# Designing a minibinder against a DRTGG domain-containing protein from Bacillota

Target: MTLREIQSCLEAQVCCCEDSLDRKVCSGCGADLMSDVLAFVKDDTLLLSGMNNTHVVRTAEMLDVPCIVMVRGKVPHEDVLEMAREAGVVIMYTQLSMFTACGILYEKGLRGCAPAESGGSHG

Starting binder: SSRVRRKSYRMVKLVAHLVGAPPEPMEKRVEGMSDDELREMAAHPEESAEIVMRLFSKLVPISEARFEEVKFLVTLALKKIAQ

Folding the sequences together gives this model.
């Protein structure tokens, strides 16, 4: 799915990096904890979150997440937008809840991330 | 640059942001490491997270509780780099 298609499906407002809406995502992840994002999110994953802080942008940048969708009408603060512009991360927001937004995208064929399988046992 | 090098710089930027430290001293350390050295660090994420946090604690005061909290996040980030 492209970010433009995601914007349309979620009736979302794009807040920055609007020239990047033709980028594609291969999976989606809804998470409200940075540890869950770091554990489960892969490259080219759409992140849906209620986190409205600069930490989520730095985490998305580290993980090559192309877009963050803020749920429940959470408008990103200007410091979040400035950091997202610098990082090249698209931010949009939707009035929809996390569950509803994820459900709409799932119906459109987007699937979740599986946990990365640990290649090493601790023994 | 390589994936491991790019993600290593981004991890340093994230950690510096989380603890309120300047990223430049650790960025300079990453610059001085080869890609193979960076891969070796990521291959031992618990050990390397401890080292990263000890280096940041030389730059800014970090409480014991915050040290352990951010170390856990660094461990997860290093595992992602190793993938």
């Amino acid at each position: 799915m492209t970010l433009r298609e995601i914007q349309s499906c979620l009736e979302a407002q794009v807040c920055c990096c609007e020239d990047s809406l033709d980028r594609k995502v291969c999976s989606g992840c809804g998470a409200d904890l940075m540890s869950d994002v770091l554990a489960f999110v892969k490259d080219d994953t759409l992140l849906l979150s209620g986190m409205n802080n600069t930490h989520v942008v730095r985490t998305a940048e580290m993980l090559d997440v192309p877009c963050i969708v803020m749920v429940r009408g959470k408008v990103p603060h200007e410091d979040v937008l400035e950091m997202a512009r610098e990082a090249g991360v698209v931010i949009m927001y939707t009035q929809l809840s996390m569950f509803t937004a994820c459900g709409i995208l799932y119906e459109k064929g987007l699937r979740g991330c599986a946990p990365a399988e640990s290649g090493g046992s601790h023994g | 640059s390589s994936r491991v090098r790019r993600k290593s710089y981004r991890m340093v930027k994230l950690v510096a942001h989380l603890v309120g430290a300047p990223p430049e001293p650790m960025e300079k350390r990453v610059e001085g490491m080869s890609d193979d050295e960076l891969r070796e660090m990521a291959a031992h994420p618990e050990e390397s997270a401890e080292i990263v946090m000890r280096l940041f604690s030389k730059l800014v005061p970090i409480s014991e509780a915050r040290f352990e909290e951010v170390k856990f996040l660094v461990t997860l980030a290093l595992k992602k780099i190793a993938q």

All structures and binding outcomes here are computed, not measured.

## Round 1

Is swapping the binder's arginine 10 to glutamate predicted to gain affinity?

Prediction: No, affinity falls sharply from the starting design, the first parent.

Arg10, in the binder's first helix, forms a salt bridge with target Asp64, hydrogen-bonds to the Glu61 backbone and packs against Glu61 and Met62. The variant has no reliable pose, probably because glutamate repels these acidic neighbours.

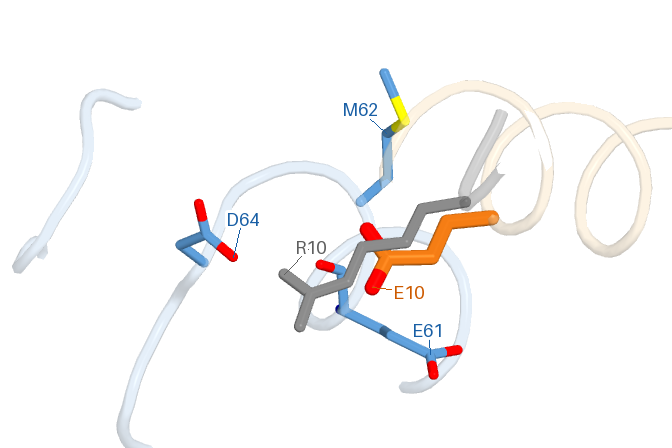
Arginine 10 to glutamate beside target Glu61, Met62 and Asp64, with the old side chain gray, the new one orange and target residues blue. These views use one predicted model apiece and draw its polar contacts as dashes; the description keeps to bonds found in a majority of the models.

## Round 2

Would lysine 13 to serine with leucine 14 to arginine strengthen the modelled grip?

Prediction: No, it weakens greatly.

Both original residues rest against target Arg58, and Lys13 also pairs with target Glu61 and Glu86. No dependable pose emerges. Serine cannot form those salt bridges, and arginine may repel Arg58, so either swap could be responsible.

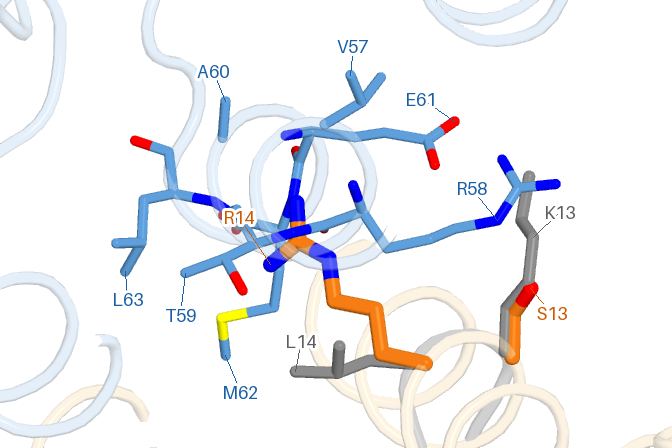
Lysine 13 to serine and leucine 14 to arginine, laid onto the parent's pose beside target residues Val57 through Leu63.

## Round 3

With histidine 17 to aspartate and lysine 80 to glutamine, would the binder be expected to lose grip?

Prediction: No, its grip tightens, and this becomes the parent.

Asp17 keeps histidine's hydrogen bond to target Thr54 and its packing on Arg58, while trading other packing for hydrogen bonds to the His55 side chain and backbone. Its charge plausibly suits nearby Arg58. In the binder's fifth helix, Gln80 still touches target Leu63 and bonds to the Leu38 and Val41 backbones, but releases Ala39. The two contributions cannot be separated.

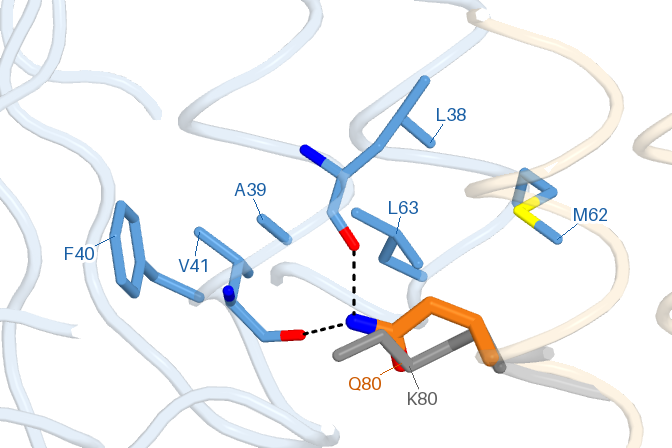
Lysine 80 to glutamine beside target Leu38, Ala39, Val41 and Leu63.

## Round 4

What is the predicted binding consequence of arginine 6 to glutamine with leucine 14 to phenylalanine?

Prediction: Decline. The drop is large.

Gln6 gives up the salt bridge to target Asp64. Phe14 reaches beyond target Arg58 to Met34, Thr59 and Met62, but added contact need not mean better fit. The lost charge or the bulky ring could explain the drop.

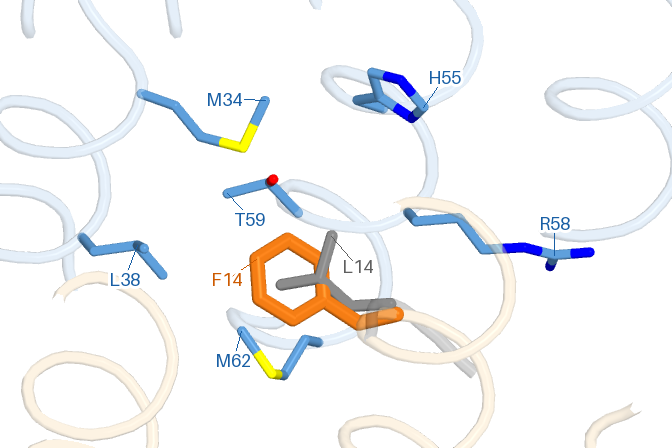
Leucine 14 to phenylalanine among target Met34, Arg58, Thr59 and Met62.

## Round 5

Does lysine 7 to leucine with lysine 79 to methionine weaken the computed interaction?

Prediction: No, it is essentially unaffected, and the parent stays.

Leu7 only grazes target Met62, losing lysine's hydrogen bond to that backbone and its salt bridges to Asp43 and Asp64. The binder's Arg6 also releases Asp64, while position 79 has no lasting target contact either way. The contacts do not explain why these losses cost so little.

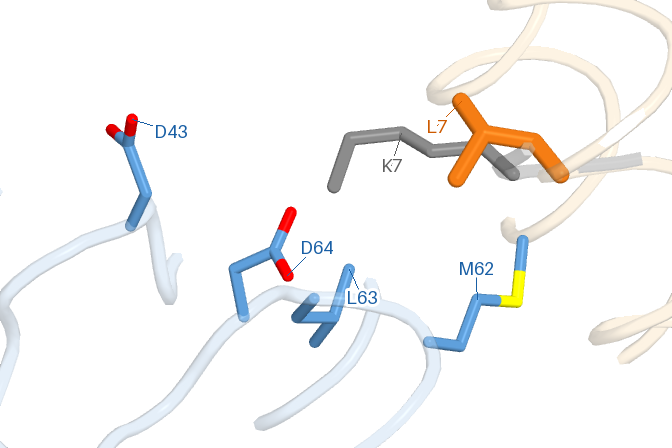
Lysine 7 to leucine near target Asp43, Met62 and Asp64.

## Round 6

Should leucine 14 to aspartate with aspartate 17 to serine bind worse than the parent in the model?

Prediction: Yes, far worse.

The variant finds no convincing placement. Aspartate puts a charge where leucine packed on target Arg58, and serine may be too short to preserve the hydrogen bonds to Thr54 and His55.

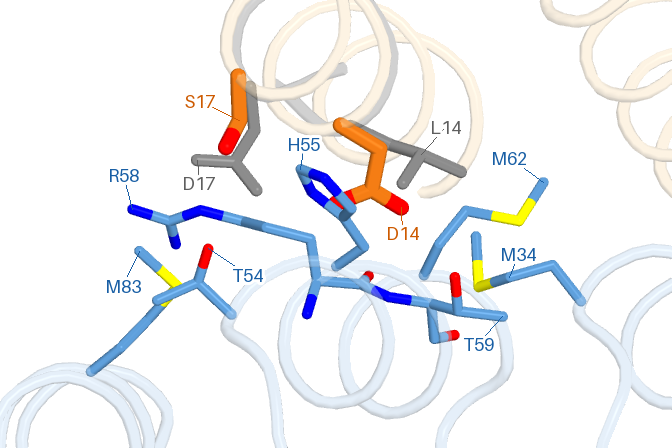
Leucine 14 to aspartate and aspartate 17 to serine, laid onto the parent's pose near target Thr54, His55 and Arg58.

## Round 7

Is aspartate 17 to histidine with glutamate 68 to asparagine a predicted gain in affinity?

Prediction: No, it reduces affinity.

His17 regains its original packing but loses the hydrogen bonds to target His55. The binder's position 68 stays out of steady contact, so this suggests, without proving, that Asp17 helped in round 3.

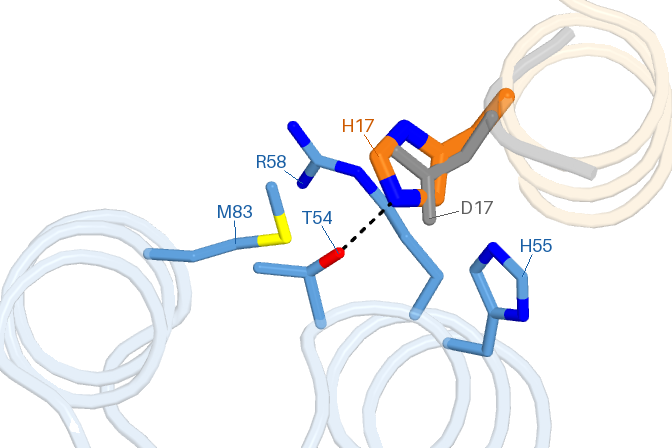
Aspartate 17 to histidine beside target Thr54, His55 and Arg58.

## Round 8

Would arginine 6 to tyrosine with leucine 14 to valine strengthen the computed grip?

Prediction: No, the grip is much weaker.

The pose becomes uncertain. Tyrosine cannot replace the salt bridge to target Asp64, and the shorter valine may fit poorly against Arg58.

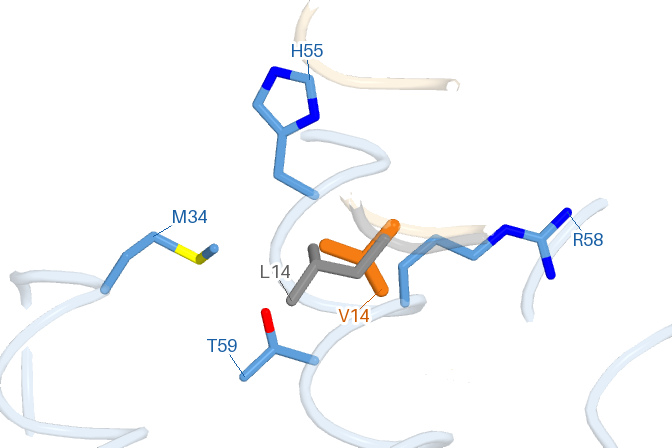
Leucine 14 to valine, laid onto the parent's pose near target Met34, His55, Arg58 and Thr59.

## Round 9

With aspartate 17 to glutamine and glutamine 83 to aspartate, would the modelled grip loosen?

Prediction: Yes, considerably.

In the parent, Asp17 bonds to target Thr54 and His55, and the binder's terminal Gln83 bonds to target Lys42. The variant has no trustworthy pose. The longer, neutral Gln17 may disrupt its hydrogen bonds, though Asp83 could share the blame.

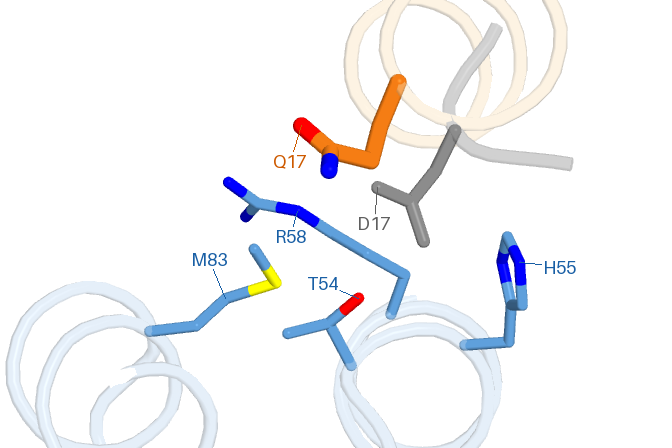
Aspartate 17 to glutamine near target Thr54, His55 and Arg58.

## Round 10

Which word describes the expected binding consequence of alanine 77 to serine with glutamine 83 to lysine?

Prediction: Decline, and a steep one.

Ala77 packs against target Met62, whereas Ser77 merely brushes Met62 and Leu38. Lys83 loses the hydrogen bond to target Lys42. A hydroxyl in a greasy spot and repulsion between lysines are both plausible causes.

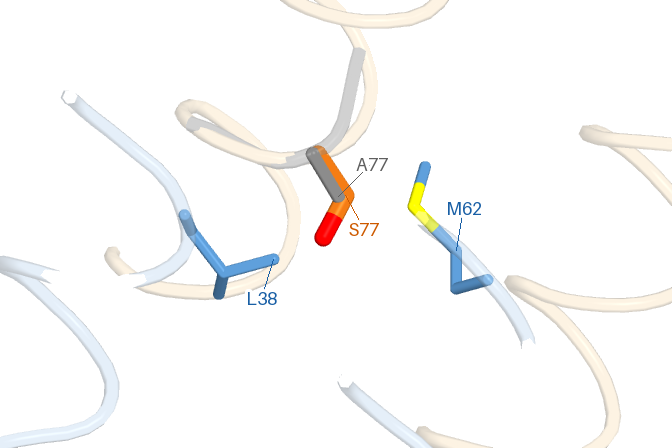
Alanine 77 to serine beside target Leu38 and Met62.

## Round 11

Does arginine 10 to lysine weaken the predicted interaction?

Prediction: No, it tightens, and this becomes the parent.

Lys10 retains the salt bridge to target Asp64 and the packing on Glu61 and Met62, but drops the backbone hydrogen bond. The binder's Leu14 now also touches target Thr59. This lone swap earns the credit, perhaps because a slimmer positive side chain lets the helix settle better.

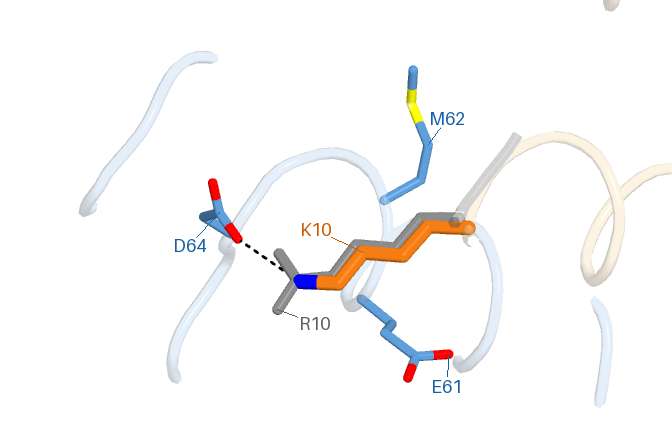
Arginine 10 to lysine beside target Glu61, Met62 and Asp64.

## Round 12

Should lysine 7 to arginine with leucine 73 to isoleucine be expected to bind worse than the parent?

Prediction: Yes, much worse.

Arg7 preserves lysine's contacts. Ile73, in the fifth helix, keeps target Leu38 but loses Met34 and Ser35. Elsewhere, the binder's Leu18 gains Met34 and Leu14 loses Thr59. Isoleucine's different branching is the likelier cause, though it is not tested alone.

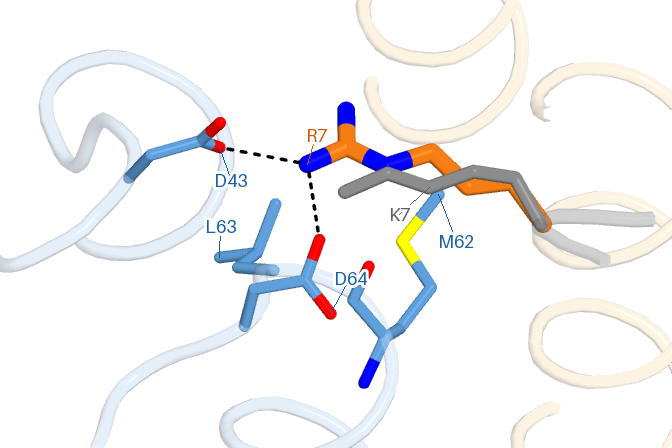
Lysine 7 to arginine near target Asp43, Met62 and Asp64.

## Round 13

Is glutamate 40 to arginine with leucine 55 to glycine a computed gain in affinity?

Prediction: Yes, affinity improves, and this becomes the parent.

These positions, in the binder's third and fourth helices, make no steady target contact before or after. The binder's Gln83 picks up a hydrogen bond to target Lys42, but the contacts offer no direct explanation.

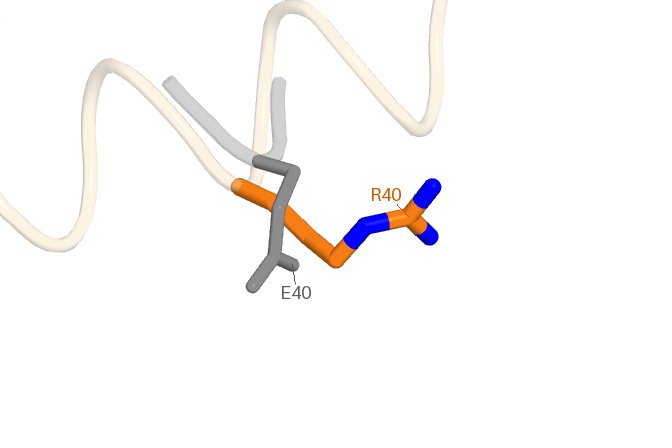
Glutamate 40 to arginine, with no target residue close enough to draw.

## Round 14

Would lysine 10 to phenylalanine with phenylalanine 72 to tyrosine strengthen the predicted grip?

Prediction: No, it weakens the grip.

Phe10 still packs on target Glu61 and Met62 but cannot pair with Asp64. In the fifth helix, Tyr72 only skims target Ser35, where phenylalanine packed. Either loss may matter.

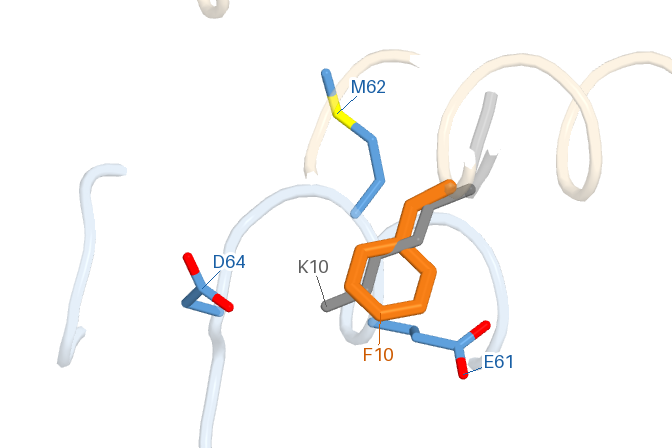
Lysine 10 to phenylalanine beside target Glu61, Met62 and Asp64.

## Round 15

With lysine 13 to isoleucine and phenylalanine 72 to leucine, would the binder lose grip in the model?

Prediction: Yes, its grip loosens.

Ile13 still packs on target Arg58 and removes a like-charge pairing, but forfeits the Glu61 salt bridge. The binder's Lys10 switches from Asp64 to Glu61, and Leu72 loses target Ser35. Relieving repulsion apparently does not cover these losses.

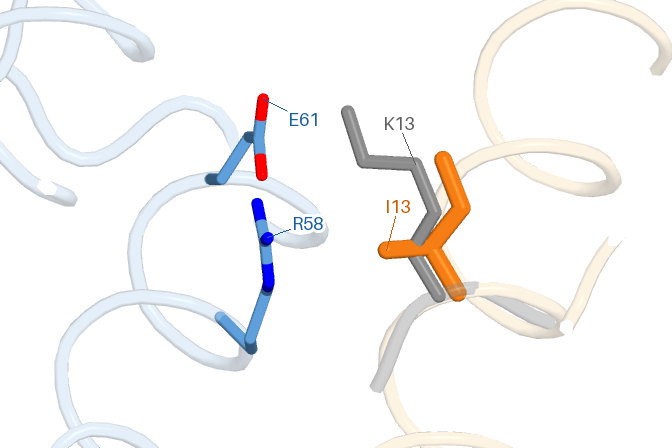
Lysine 13 to isoleucine beside target Arg58 and Glu61.

## Round 16

What does leucine 14 to isoleucine do to predicted binding?

Prediction: Decline. The loss is large.

Ile14 keeps target Arg58 but exchanges Thr59 for Met62. The binder's salt bridges rearrange: Lys10 moves from Asp64 to Glu61, Lys13 loses Glu61, and Asp17 gains Arg58. Since the two side chains are isomers, this site seems to demand leucine's shape, consistent with the other swaps here.

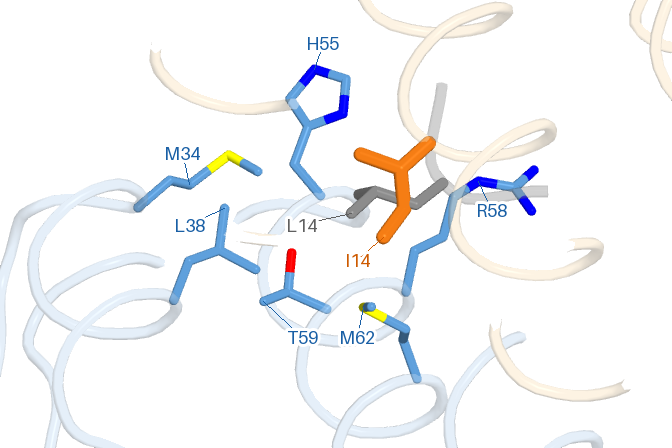
Leucine 14 to isoleucine among target Arg58, Thr59 and Met62.

## Round 17

Does lysine 10 to leucine with valine 52 to isoleucine weaken the modelled interaction?

Prediction: Yes, it weakens it.

Leu10 preserves the packing but loses the salt bridge to target Asp64, and the binder's position 52 remains out of contact. Lys7 and Lys13 lose bridges to target Asp43 and Glu61, although Asp17 gains one to Arg58. Packing alone seems insufficient at position 10.

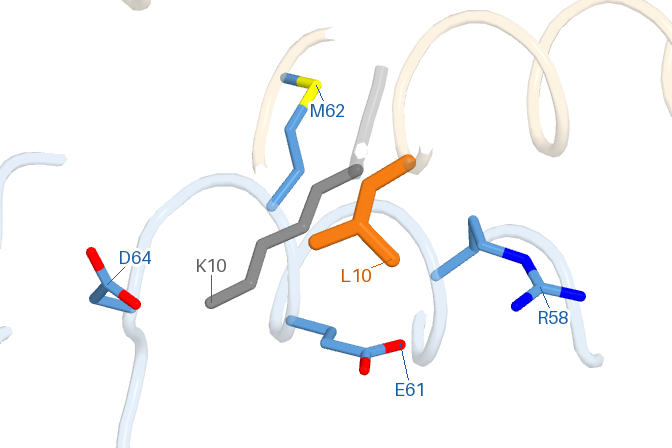
Lysine 10 to leucine near target Arg58, Glu61, Met62 and Asp64.

## Round 18

Is leucine 73 to tryptophan with glutamine 80 to methionine expected to bind worse than the parent?

Prediction: Yes, far worse.

Trp73 touches the same target residues as leucine, though its bulk may strain the fit. Met80 keeps target Leu63 but loses the hydrogen bonds to the Leu38 and Val41 backbones, which likely want a polar partner. The binder's Gln83 also releases Lys42.

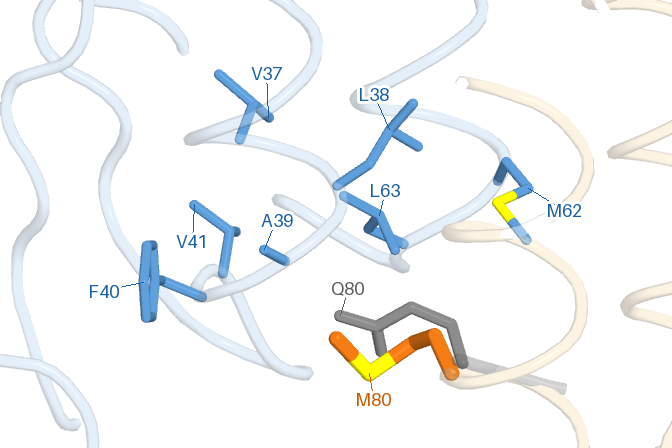
Glutamine 80 to methionine beside target Leu38, Val41 and Leu63.

## Round 19

Is lysine 10 to arginine with phenylalanine 72 to serine predicted to gain affinity?

Prediction: No, affinity drops.

Arg10 restores the hydrogen bond to the target's Glu61 backbone, while Ser72 loses Ser35 and the binder's Gln83 loses Lys42. The result agrees with round 11, though Ser72 may contribute.

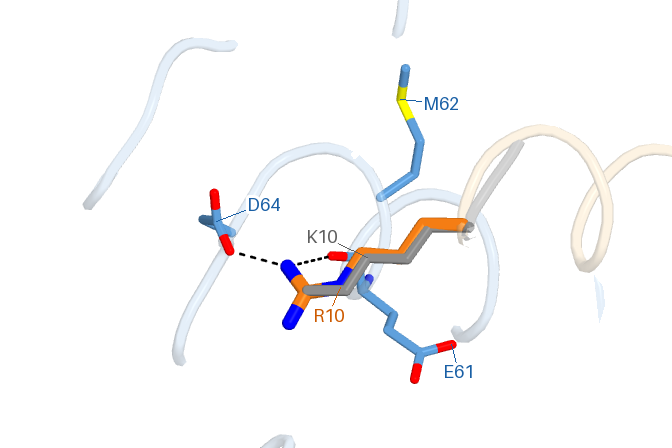
Lysine 10 to arginine beside target Glu61, Met62 and Asp64.

## What the target wants

The best design comes from round 13 and is predicted to bind far better than the start, with a confidently modelled interface. It carries Lys10, Asp17, Arg40, Gly55 and Gln80.

Final binder: SSRVRRKSYKMVKLVADLVGAPPEPMEKRVEGMSDDELRRMAAHPEESAEIVMRGFSKLVPISEARFEEVKFLVTLALKQIAQ

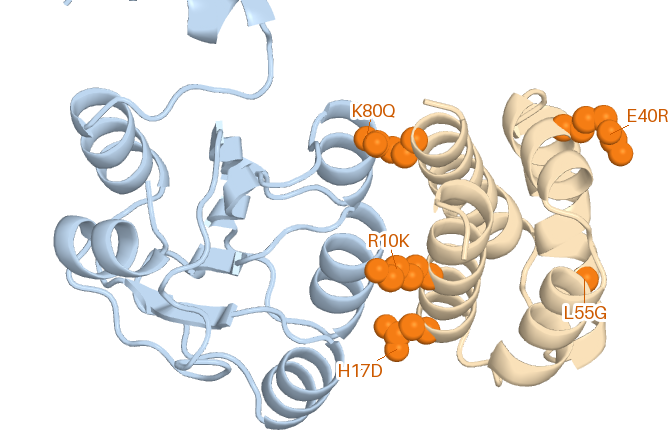
The final complex, with the target pale blue, the binder pale orange and side chains that differ from the start as orange spheres.

Along the binder's first helix, the predictions favor positive residues facing target Glu61 and Asp64, especially lysine at 10, supported by Arg6 and Lys13. Lys7 appears more dispensable. They favor leucine at 14 against target Arg58 and Thr59, and aspartate at 17 to hydrogen-bond with Thr54 and His55.

On the fifth helix, they favor nonpolar Phe72, Leu73 and Ala77 against target Met34, Ser35, Leu38 and Met62, with a hydrogen-bond donor at 80 for the target backbone and Gln83 near Lys42. This evidence is less certain, as it all comes from paired swaps.

The predictions argue against an acidic or nonpolar residue at 10, against replacing Leu14 even with isoleucine, and against assuming that more contacts or a similar side chain will preserve the fit.